The target is a nucleotidyltransferase family protein from Hydrogenimonas, and the sequence used here may be just one domain of it. The binder is a helical minibinder of 79 residues. Nothing described here has been made or assayed: every structure and every effect on binding is a prediction.

Target sequence: MAYLKSIKPDLKKKGIVTIALFGSYAKGDTSVYSDIDIAIKKEREFLKRFSPYDYFSTLNALRNDLVRHFHRPVDIFDLDSASPIKNIIEKEMIDA

Starting binder: PSEREKFLRELRELEEEFRDIPEDDEPEEWFAEANRVYSKLQKLQERNEDDPEFLREAKRFEDKMFEKFERVHERLRQQ

Folding the sequences together gives this model.
């Protein structure tokens, strides 16, 4: 959690306004896991200010940074999705 | 099944998943779903990083994904 809070200002400059932990790590399970589950949300009208290249580059850099820091695979889920899974994630996630 | 058959099956499944993303969604939502597929493609590439043929096949799909990303983004600009 502390690391996620520390990078949040830089993410906001790149148009990412929410970063949260969900899944097994948000539930406090201390067992070894295959993935760390991260949820993000974009600023309003993100694609009017940022290109598709900016979007995927930013998420890829974030993923790689978190993998380097935590030494575990990381999955990033965009909460702007219309998927019903979004509602489940929002109930269990921990905002940084 | 051979490693080639498993790889091609996984790649085809991703291609189908990408094709099935509803295009009538708002662009912001469409790109969120596209990110899910792209992330799976990156994992497939990582599992096969030592095989140039598989990386070439995955790259070809990746290039097609980015062509689509630009078309969807252009639709937003025209609104």
């Amino acid at each position: 959690m502390a690391y996620l809070k520390s990078i949040k200002p830089d993410l906001k400059k790149k148009g990412i306004v929410t970063i949260a932990l969900f899944g097994s790590y948000a539930k406090g399970d201390t067992s070894v896991y295959s993935d760390i589950d991260i949820a993000i949300k974009k600023e309003r009208e993100f694609l009017k200010r940022f290109s598709p290249y900016d979007y995927f580059s930013t998420l890829n850099a974030l993923r790689n940074d978190l993998v380097r820091h935590f030494h575990r695979p990381v999955d990033i889920f965009d909460l702007d999705s219309a998927s019903p899974i979004k509602n489940i994630i929002e109930k269990e996630m921990i905002d940084a | 099944p051979s490693e080639r058959e498993k790889f091609l099956r996984e790649l085809r499944e991703l291609e189908e998943e990408f094709r099935d993303i509803p295009e009538d969604d708002e662009p912001e939502e469409w790109f969120a779903e596209a990110n899910r597929v792209y992330s799976k493609l990156q994992k497939l590439q990582e599992r096969n990083e030592d095989d140039p043929e598989f990386l070439r096949e995955a790259k070809r799909f990746e290039d097609k994904m980015f062509e689509k990303f630009e078309r969807v983004h252009e639709r937003l600009r025209q609104q």

The site combines helix, strand and loop. The target's helical residues L47, P52, Y55 and F56 form a largely hydrophobic patch, with the polar N60 and R63 farther along. Its strands contribute K42, D75, I76 and D78, and a loop adds D80 and S81. The binder meets this surface with its second and third helices. Each variant is built from the incumbent, the best design so far, and compared with it.

With R77L in place, the target is predicted to be engaged better than by the starting design. The binder's R77, on the third helix, has no stable contact with the target, whereas leucine grazes the target's L47 and K48. The gain may come from a little extra hydrophobic contact, or from removing a positive charge near a lysine. R77L is carried forward.

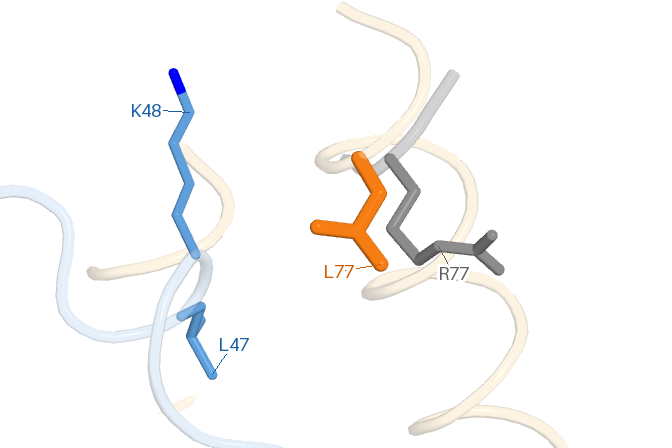
R77L beside the target's L47 and K48, with the old side chain in gray, the new one in orange and target residues in blue. These views use one predicted model apiece and draw its polar contacts as dashes; the text follows the consensus of the predictions, so the two can differ.

Introducing E28D into the binder leaves its predicted affinity about where it was. E28, on the second helix, lies against the target's K42 and L47, forms a salt bridge with K42, and hydrogen-bonds to the backbone of F46 and L47. Its own backbone also bonds to K42. The shorter aspartate retains only that backbone bond and the packing on K42, while the binder's F31 gains contact with the target's Y55. Either the lost interactions are worth little or the new one offsets them. The incumbent stays.

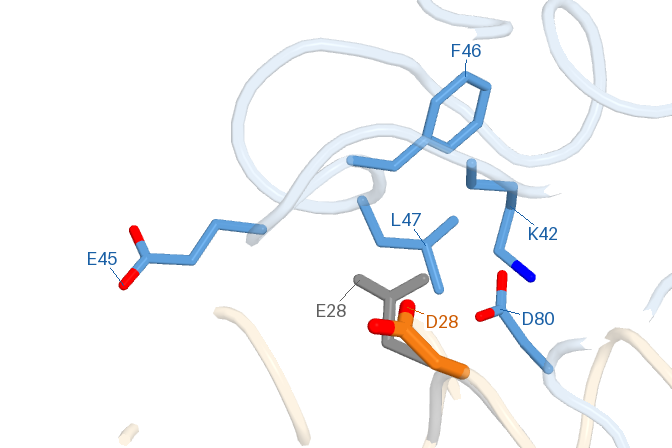
E28D with the target's K42, F46, L47 and D80.

H73L pushes predicted binding sharply downward. The binder's H73, on the third helix, rests against the target's L47, S51 and P52 and hydrogen-bonds to the backbone of L47. With leucine there, no reliable bound arrangement emerges. Leucine offers hydrophobic bulk but neither a flat ring nor a hydrogen-bonding group, so the position probably depends on one or both. The substitution is dropped.

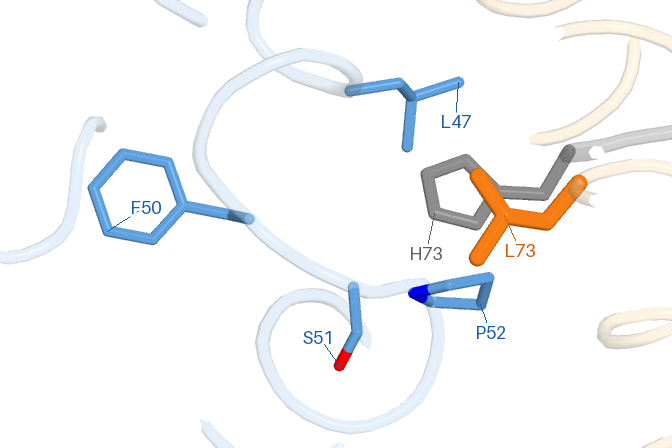
H73L with the target's L47, F50, S51 and P52.

The F66R/L76Y variant is predicted to be a far weaker binder than the incumbent. Both positions lie on the third helix, where F66 contacts the target's F56 and L76 contacts its L47 and K48. The variant cannot be placed on the target with confidence. A charge next to an aromatic patch could be costly, as could a larger ring at position 76, and this pair alone cannot tell the two apart. The incumbent is retained.

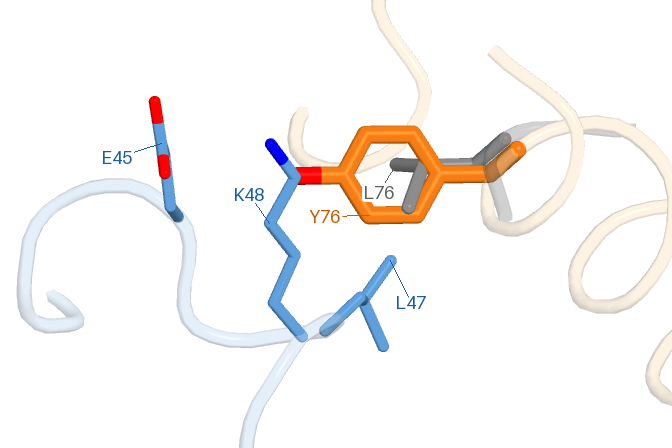
L76Y, one substitution of the pair, with the target's E45, L47 and K48.

F69Y appears, in the model, to impair binding severely. The binder's F69 extends from the third helix onto the target's P52 and F56, and the tyrosine variant has no well-defined docking. Since the only addition is a hydroxyl group, a likely explanation is that the ring sits in a snug, nonpolar space with no room or partner for it. Phenylalanine stays.

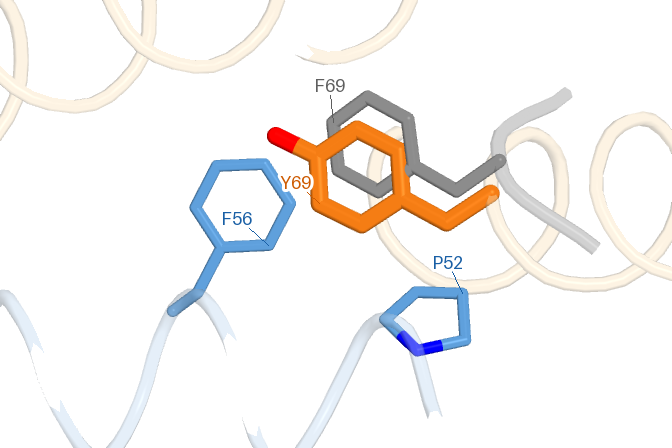
F69Y with the target's P52 and F56.

With K43R in place, the target is predicted to be held about as well as by the incumbent. The binder's K43, on the second helix, forms a salt bridge with the target's D75. Arginine preserves it and adds a hydrogen bond to the backbone of the target's V74, but also brings its charge close to the target's R63. The new bond and the repulsion may cancel, and lysine is kept.

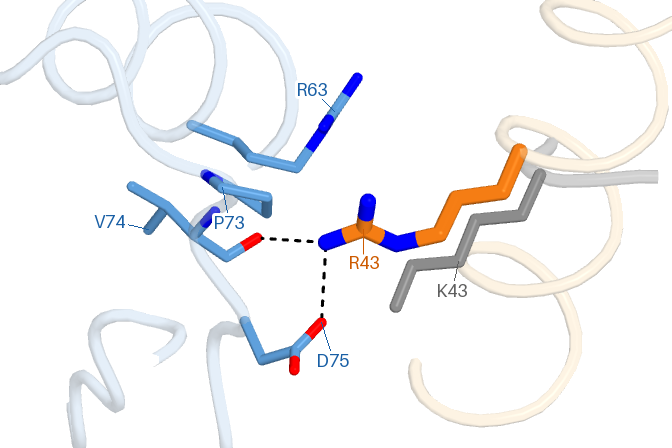
K43R with the target's R63, V74 and D75.

Introducing A32M/L76I greatly lowers the binder's predicted affinity. Its A32, on the second helix, sits against the target's D78, D80 and S81, and its L76 against L47 and K48. No dependable complex is obtained for the variant. Methionine may be too large for a spot where a methyl group already meets the target, though the β-branched isoleucine could also disturb the helix or its packing. Neither substitution is adopted.

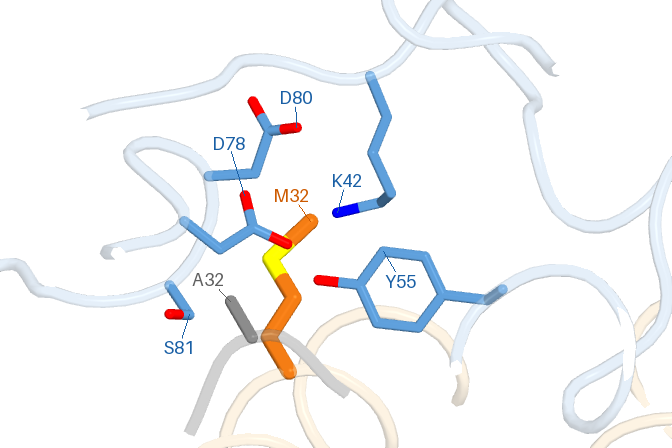
A32M, one substitution of the pair, with the target's K42, Y55, D78, D80 and S81.

Q42F moves computed binding downward. The binder's Q42, on the second helix, hydrogen-bonds to the target's N60. Phenylalanine cannot make that bond and leans on the target's R63 instead. Rings often stack favorably against arginine, but here the contact seems a poor exchange for a pairing of two amides. Glutamine remains.

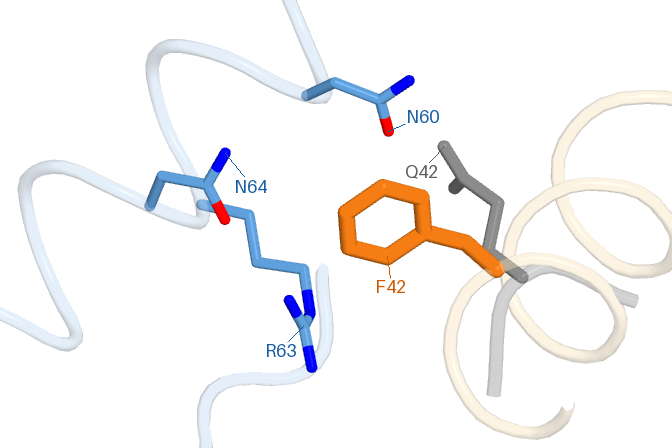
Q42F with the target's N60, R63 and N64.

The E33D/Q42L variant is much the same as the incumbent in predicted binding. At position 33, on the second helix, aspartate preserves the hydrogen bond that glutamate makes to the target's S81. At position 42, leucine replaces the hydrogen bond to the target's N60 with simple packing on that residue. Both changes may be mild, or one may mask the other. The incumbent is unchanged.

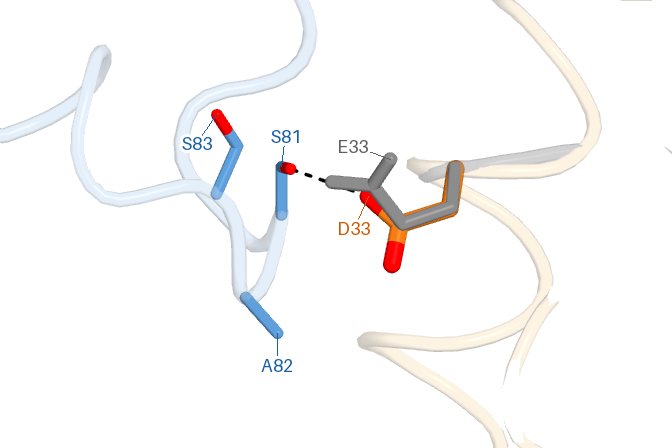
E33D, one substitution of the pair, with the target's S81, A82 and S83.

Y38V appears to have little effect on modelled binding. The binder's Y38, on the second helix, touches the target's F56, and the much smaller valine still does. Elsewhere, the binder's E33 gains a hydrogen bond to the backbone of the target's S83. An aromatic ring therefore seems dispensable at position 38, but with no overall gain the tyrosine stays.

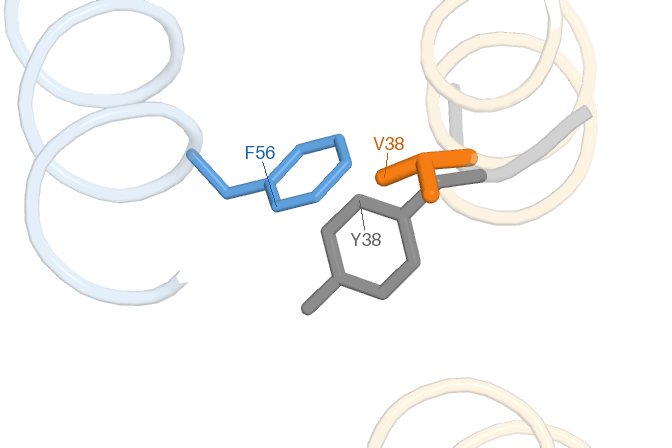
Y38V with the target's F56.

With F66K in place, the target is predicted to be engaged far less well than by the incumbent. The binder loses the ring that lies against the target's F56, and no convincing bound position is found. This substitution stands alone, so position 66 is clearly sensitive. Together with the earlier variant containing F66R, it suggests that a flexible, charged side chain cannot replace aromatic packing here. F66 is kept.

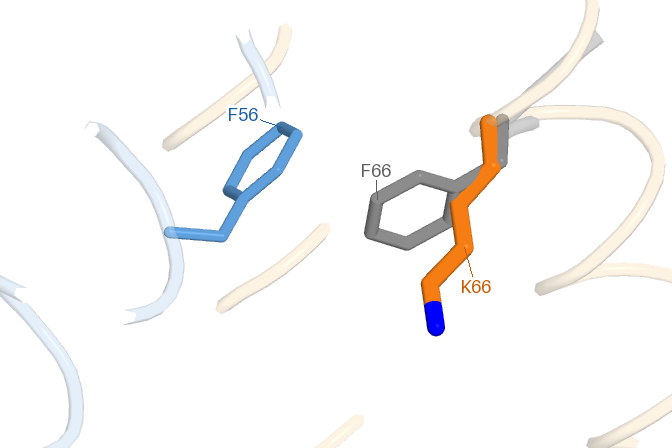
F66K with the target's F56.

Introducing A32L/E70W lowers the expected affinity by a wide margin. The binder's A32 fits closely against the target's D78, D80 and S81, while its E70, on the third helix, only brushes the target's P52. The variant's placement is too uncertain to read contacts from. Both variants that enlarge position 32 fare badly, which points to crowding there, but each carries another substitution, and the bulky tryptophan could be responsible in this one. The pair is discarded.

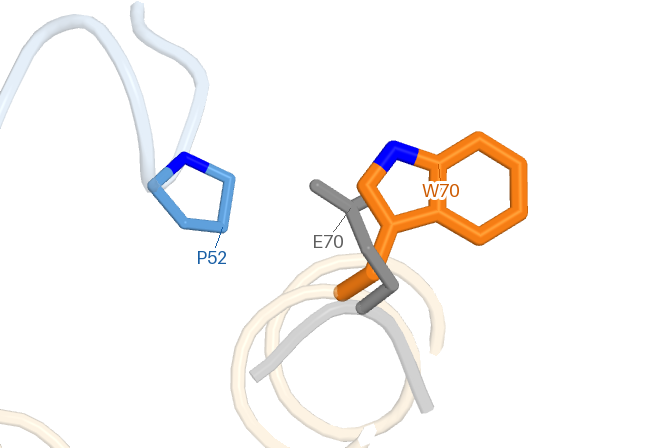
E70W with the target's P52, shown with the variant laid onto the incumbent's pose.

L76Y, on its own, pushes predicted binding upward. Like leucine, tyrosine lies against the target's L47 and K48, so the partners do not change. Its broader ring may cover the leucine and the aliphatic stem of the lysine more fully. The result also suggests that F66R was the damaging half of F66R/L76Y. L76Y joins R77L in the incumbent.

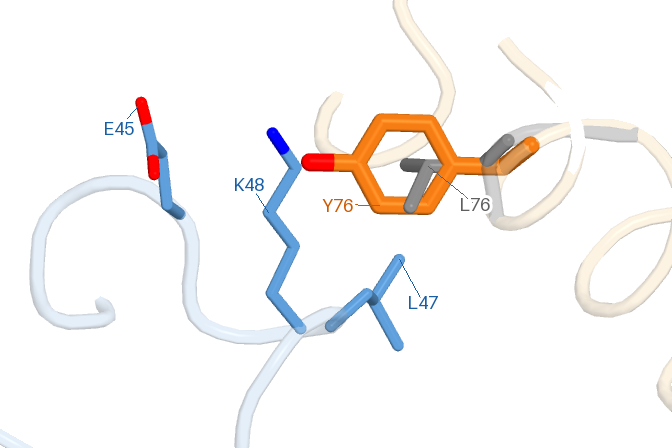
L76Y with the target's E45, L47 and K48.

The F31W variant is computed to be a much weaker binder than the incumbent. The binder's F31, on the second helix, nestles among the target's L47, P52 and F56, and its backbone hydrogen-bonds to the target's Y55. With tryptophan, the model settles on no trustworthy complex. The larger indole probably does not fit a space bounded on several sides, and F31 stays.

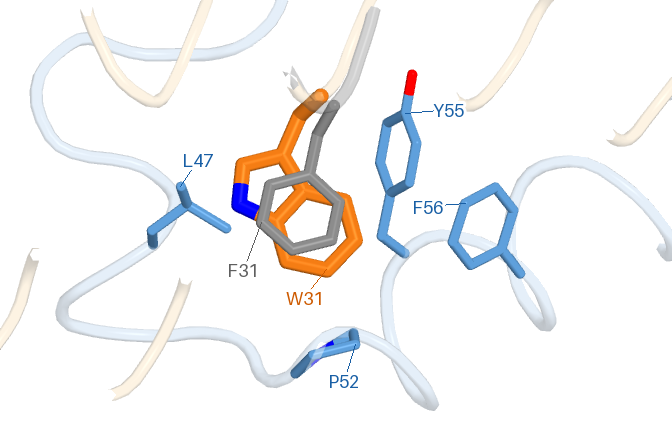
F31W with the target's L47, P52, Y55 and F56.

E28I appears to impair predicted binding. In the current incumbent, the binder's E28 contacts the target's K42 and L47, and its backbone hydrogen-bonds to K42. Isoleucine still touches K42 and now meets the target's D80, but the backbone bond and the L47 contact are gone. Aspartate also gave up L47 with no net cost, so the likelier causes are the lost bond and the lost negative charge beside a lysine. The substitution is not kept.

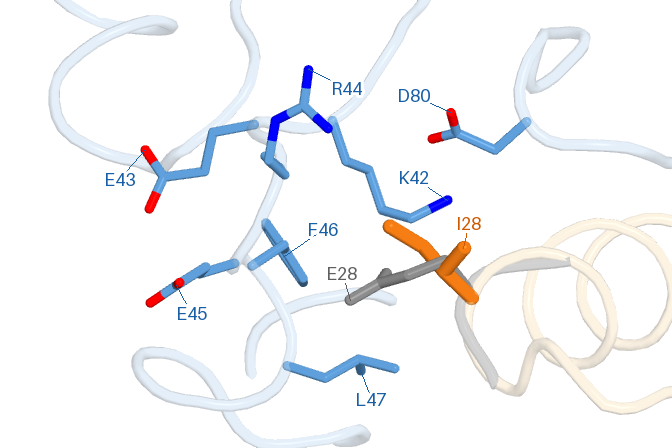
E28I with the target's K42, F46, L47 and D80.

With E28V in place, the target is predicted to be bound less well than by the incumbent. Valine loses glutamate's contacts with the target's K42 and L47 and touches only its D80. Isoleucine and valine are both nonpolar and β-branched, and both forfeit the backbone bond, so they may shift the start of the second helix away from its favored position. The incumbent stands.

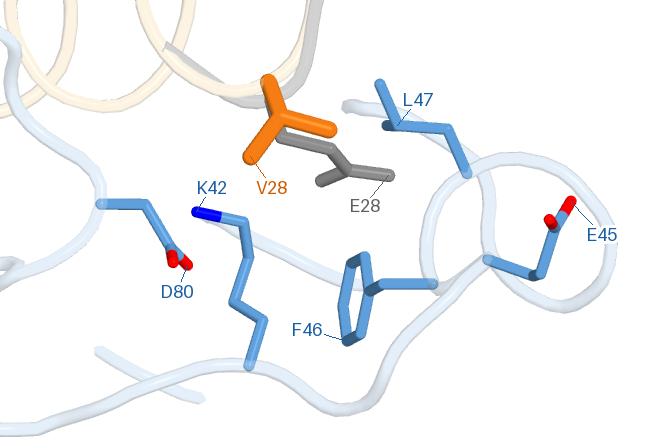
E28V with the target's K42, F46, L47 and D80.

Introducing F69I reduces the binder's computed affinity steeply. Isoleucine still reaches the target's P52 and F56, but other contacts loosen: the binder's E28 leaves the target's L47, and its F31 leaves F56. The ring at position 69 thus seems to support the fit of the neighboring helix too. Considered alongside F69Y, this suggests that phenylalanine's particular shape matters, beyond being aromatic or hydrophobic. It is retained.

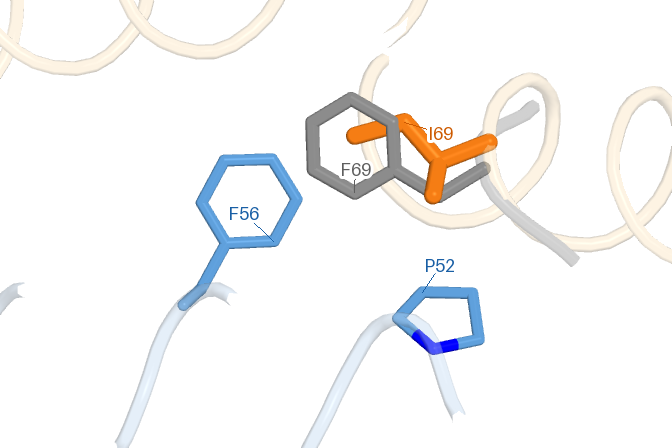
F69I with the target's P52 and F56.

Q42L alone sends predicted binding downward. The hydrogen bond to the target's N60 disappears, and leucine makes only glancing contact with that residue. In the roughly neutral E33D/Q42L variant, leucine packed more fully on N60, but that variant also had D33 and lacked Y76, so the source of the difference is unresolved. As with Q42F, the hydrogen bond seems costly to lose when packing does not make up for it. Q42 stays.

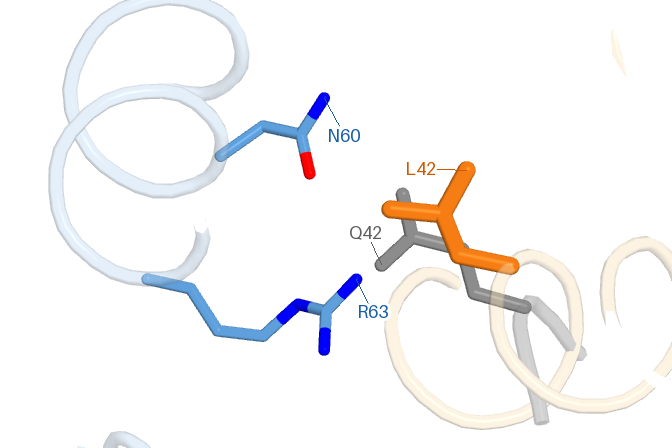
Q42L with the target's N60 and R63.

The P27A/E28D variant is predicted to be a stronger binder than the incumbent. Alanine at position 27, near the start of the second helix, skims the target's L47 just as proline does. Aspartate at 28 keeps the backbone bond and packing with the target's K42 but gives up L47. These contacts do not explain the gain. Removing proline may let the helix settle differently, but P27A is never tried alone, and E28D was neutral only in an earlier background, so the credit belongs to the pair. Both are carried forward.

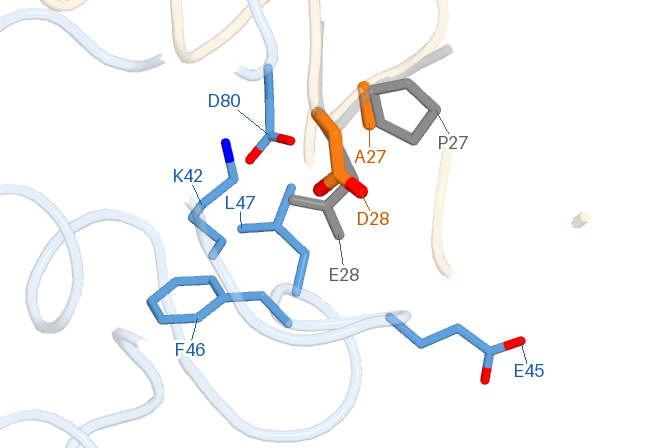
P27A/E28D with the target's K42, F46, L47 and D80.

The best design overall is P27A/E28D/L76Y/R77L. It is predicted to bind far better than the starting design, and its interface is modelled with confidence.

Final binder: PSEREKFLRELRELEEEFRDIPEDDEADEWFAEANRVYSKLQKLQERNEDDPEFLREAKRFEDKMFEKFERVHERYLQQ

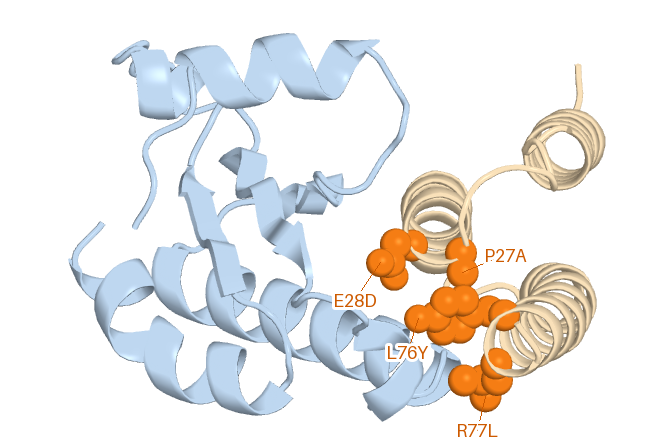
The whole final complex, with the target in pale blue, the binder in pale orange and side chains that differ from the start as orange spheres.

For this target, the predictions favor a closely fitted aromatic core. The binder's F31, F66 and F69 cover the target's patch of L47, P52 and F56, and its H73 adds a ring that can hydrogen-bond to the backbone of L47. The changes to avoid are extra bulk at 31, positive charge at 66, a hydroxyl or a branched aliphatic side chain at 69, and leucine at 73. Alanine is the safest choice at 32, against the target's D78, D80 and S81, although the evidence there comes only from paired substitutions.

Around this core, the predictions favor an acidic residue at binder position 28 beside the target's K42, best as aspartate together with alanine at 27, and a glutamine at 42 to pair with the target's N60. The nonpolar residues tried singly at 28 and 42 all lower predicted binding. Position 43 accepts lysine or arginine opposite the target's D75, and position 38 tolerates valine. The binder's N35 and E46, which meet the target's I76 backbone and R63 respectively, persist but are never varied. The clearest predicted gains from single substitutions lie at the end of the third helix, where tyrosine at 76 and leucine at 77 lie against the surface formed by the target's L47 and K48.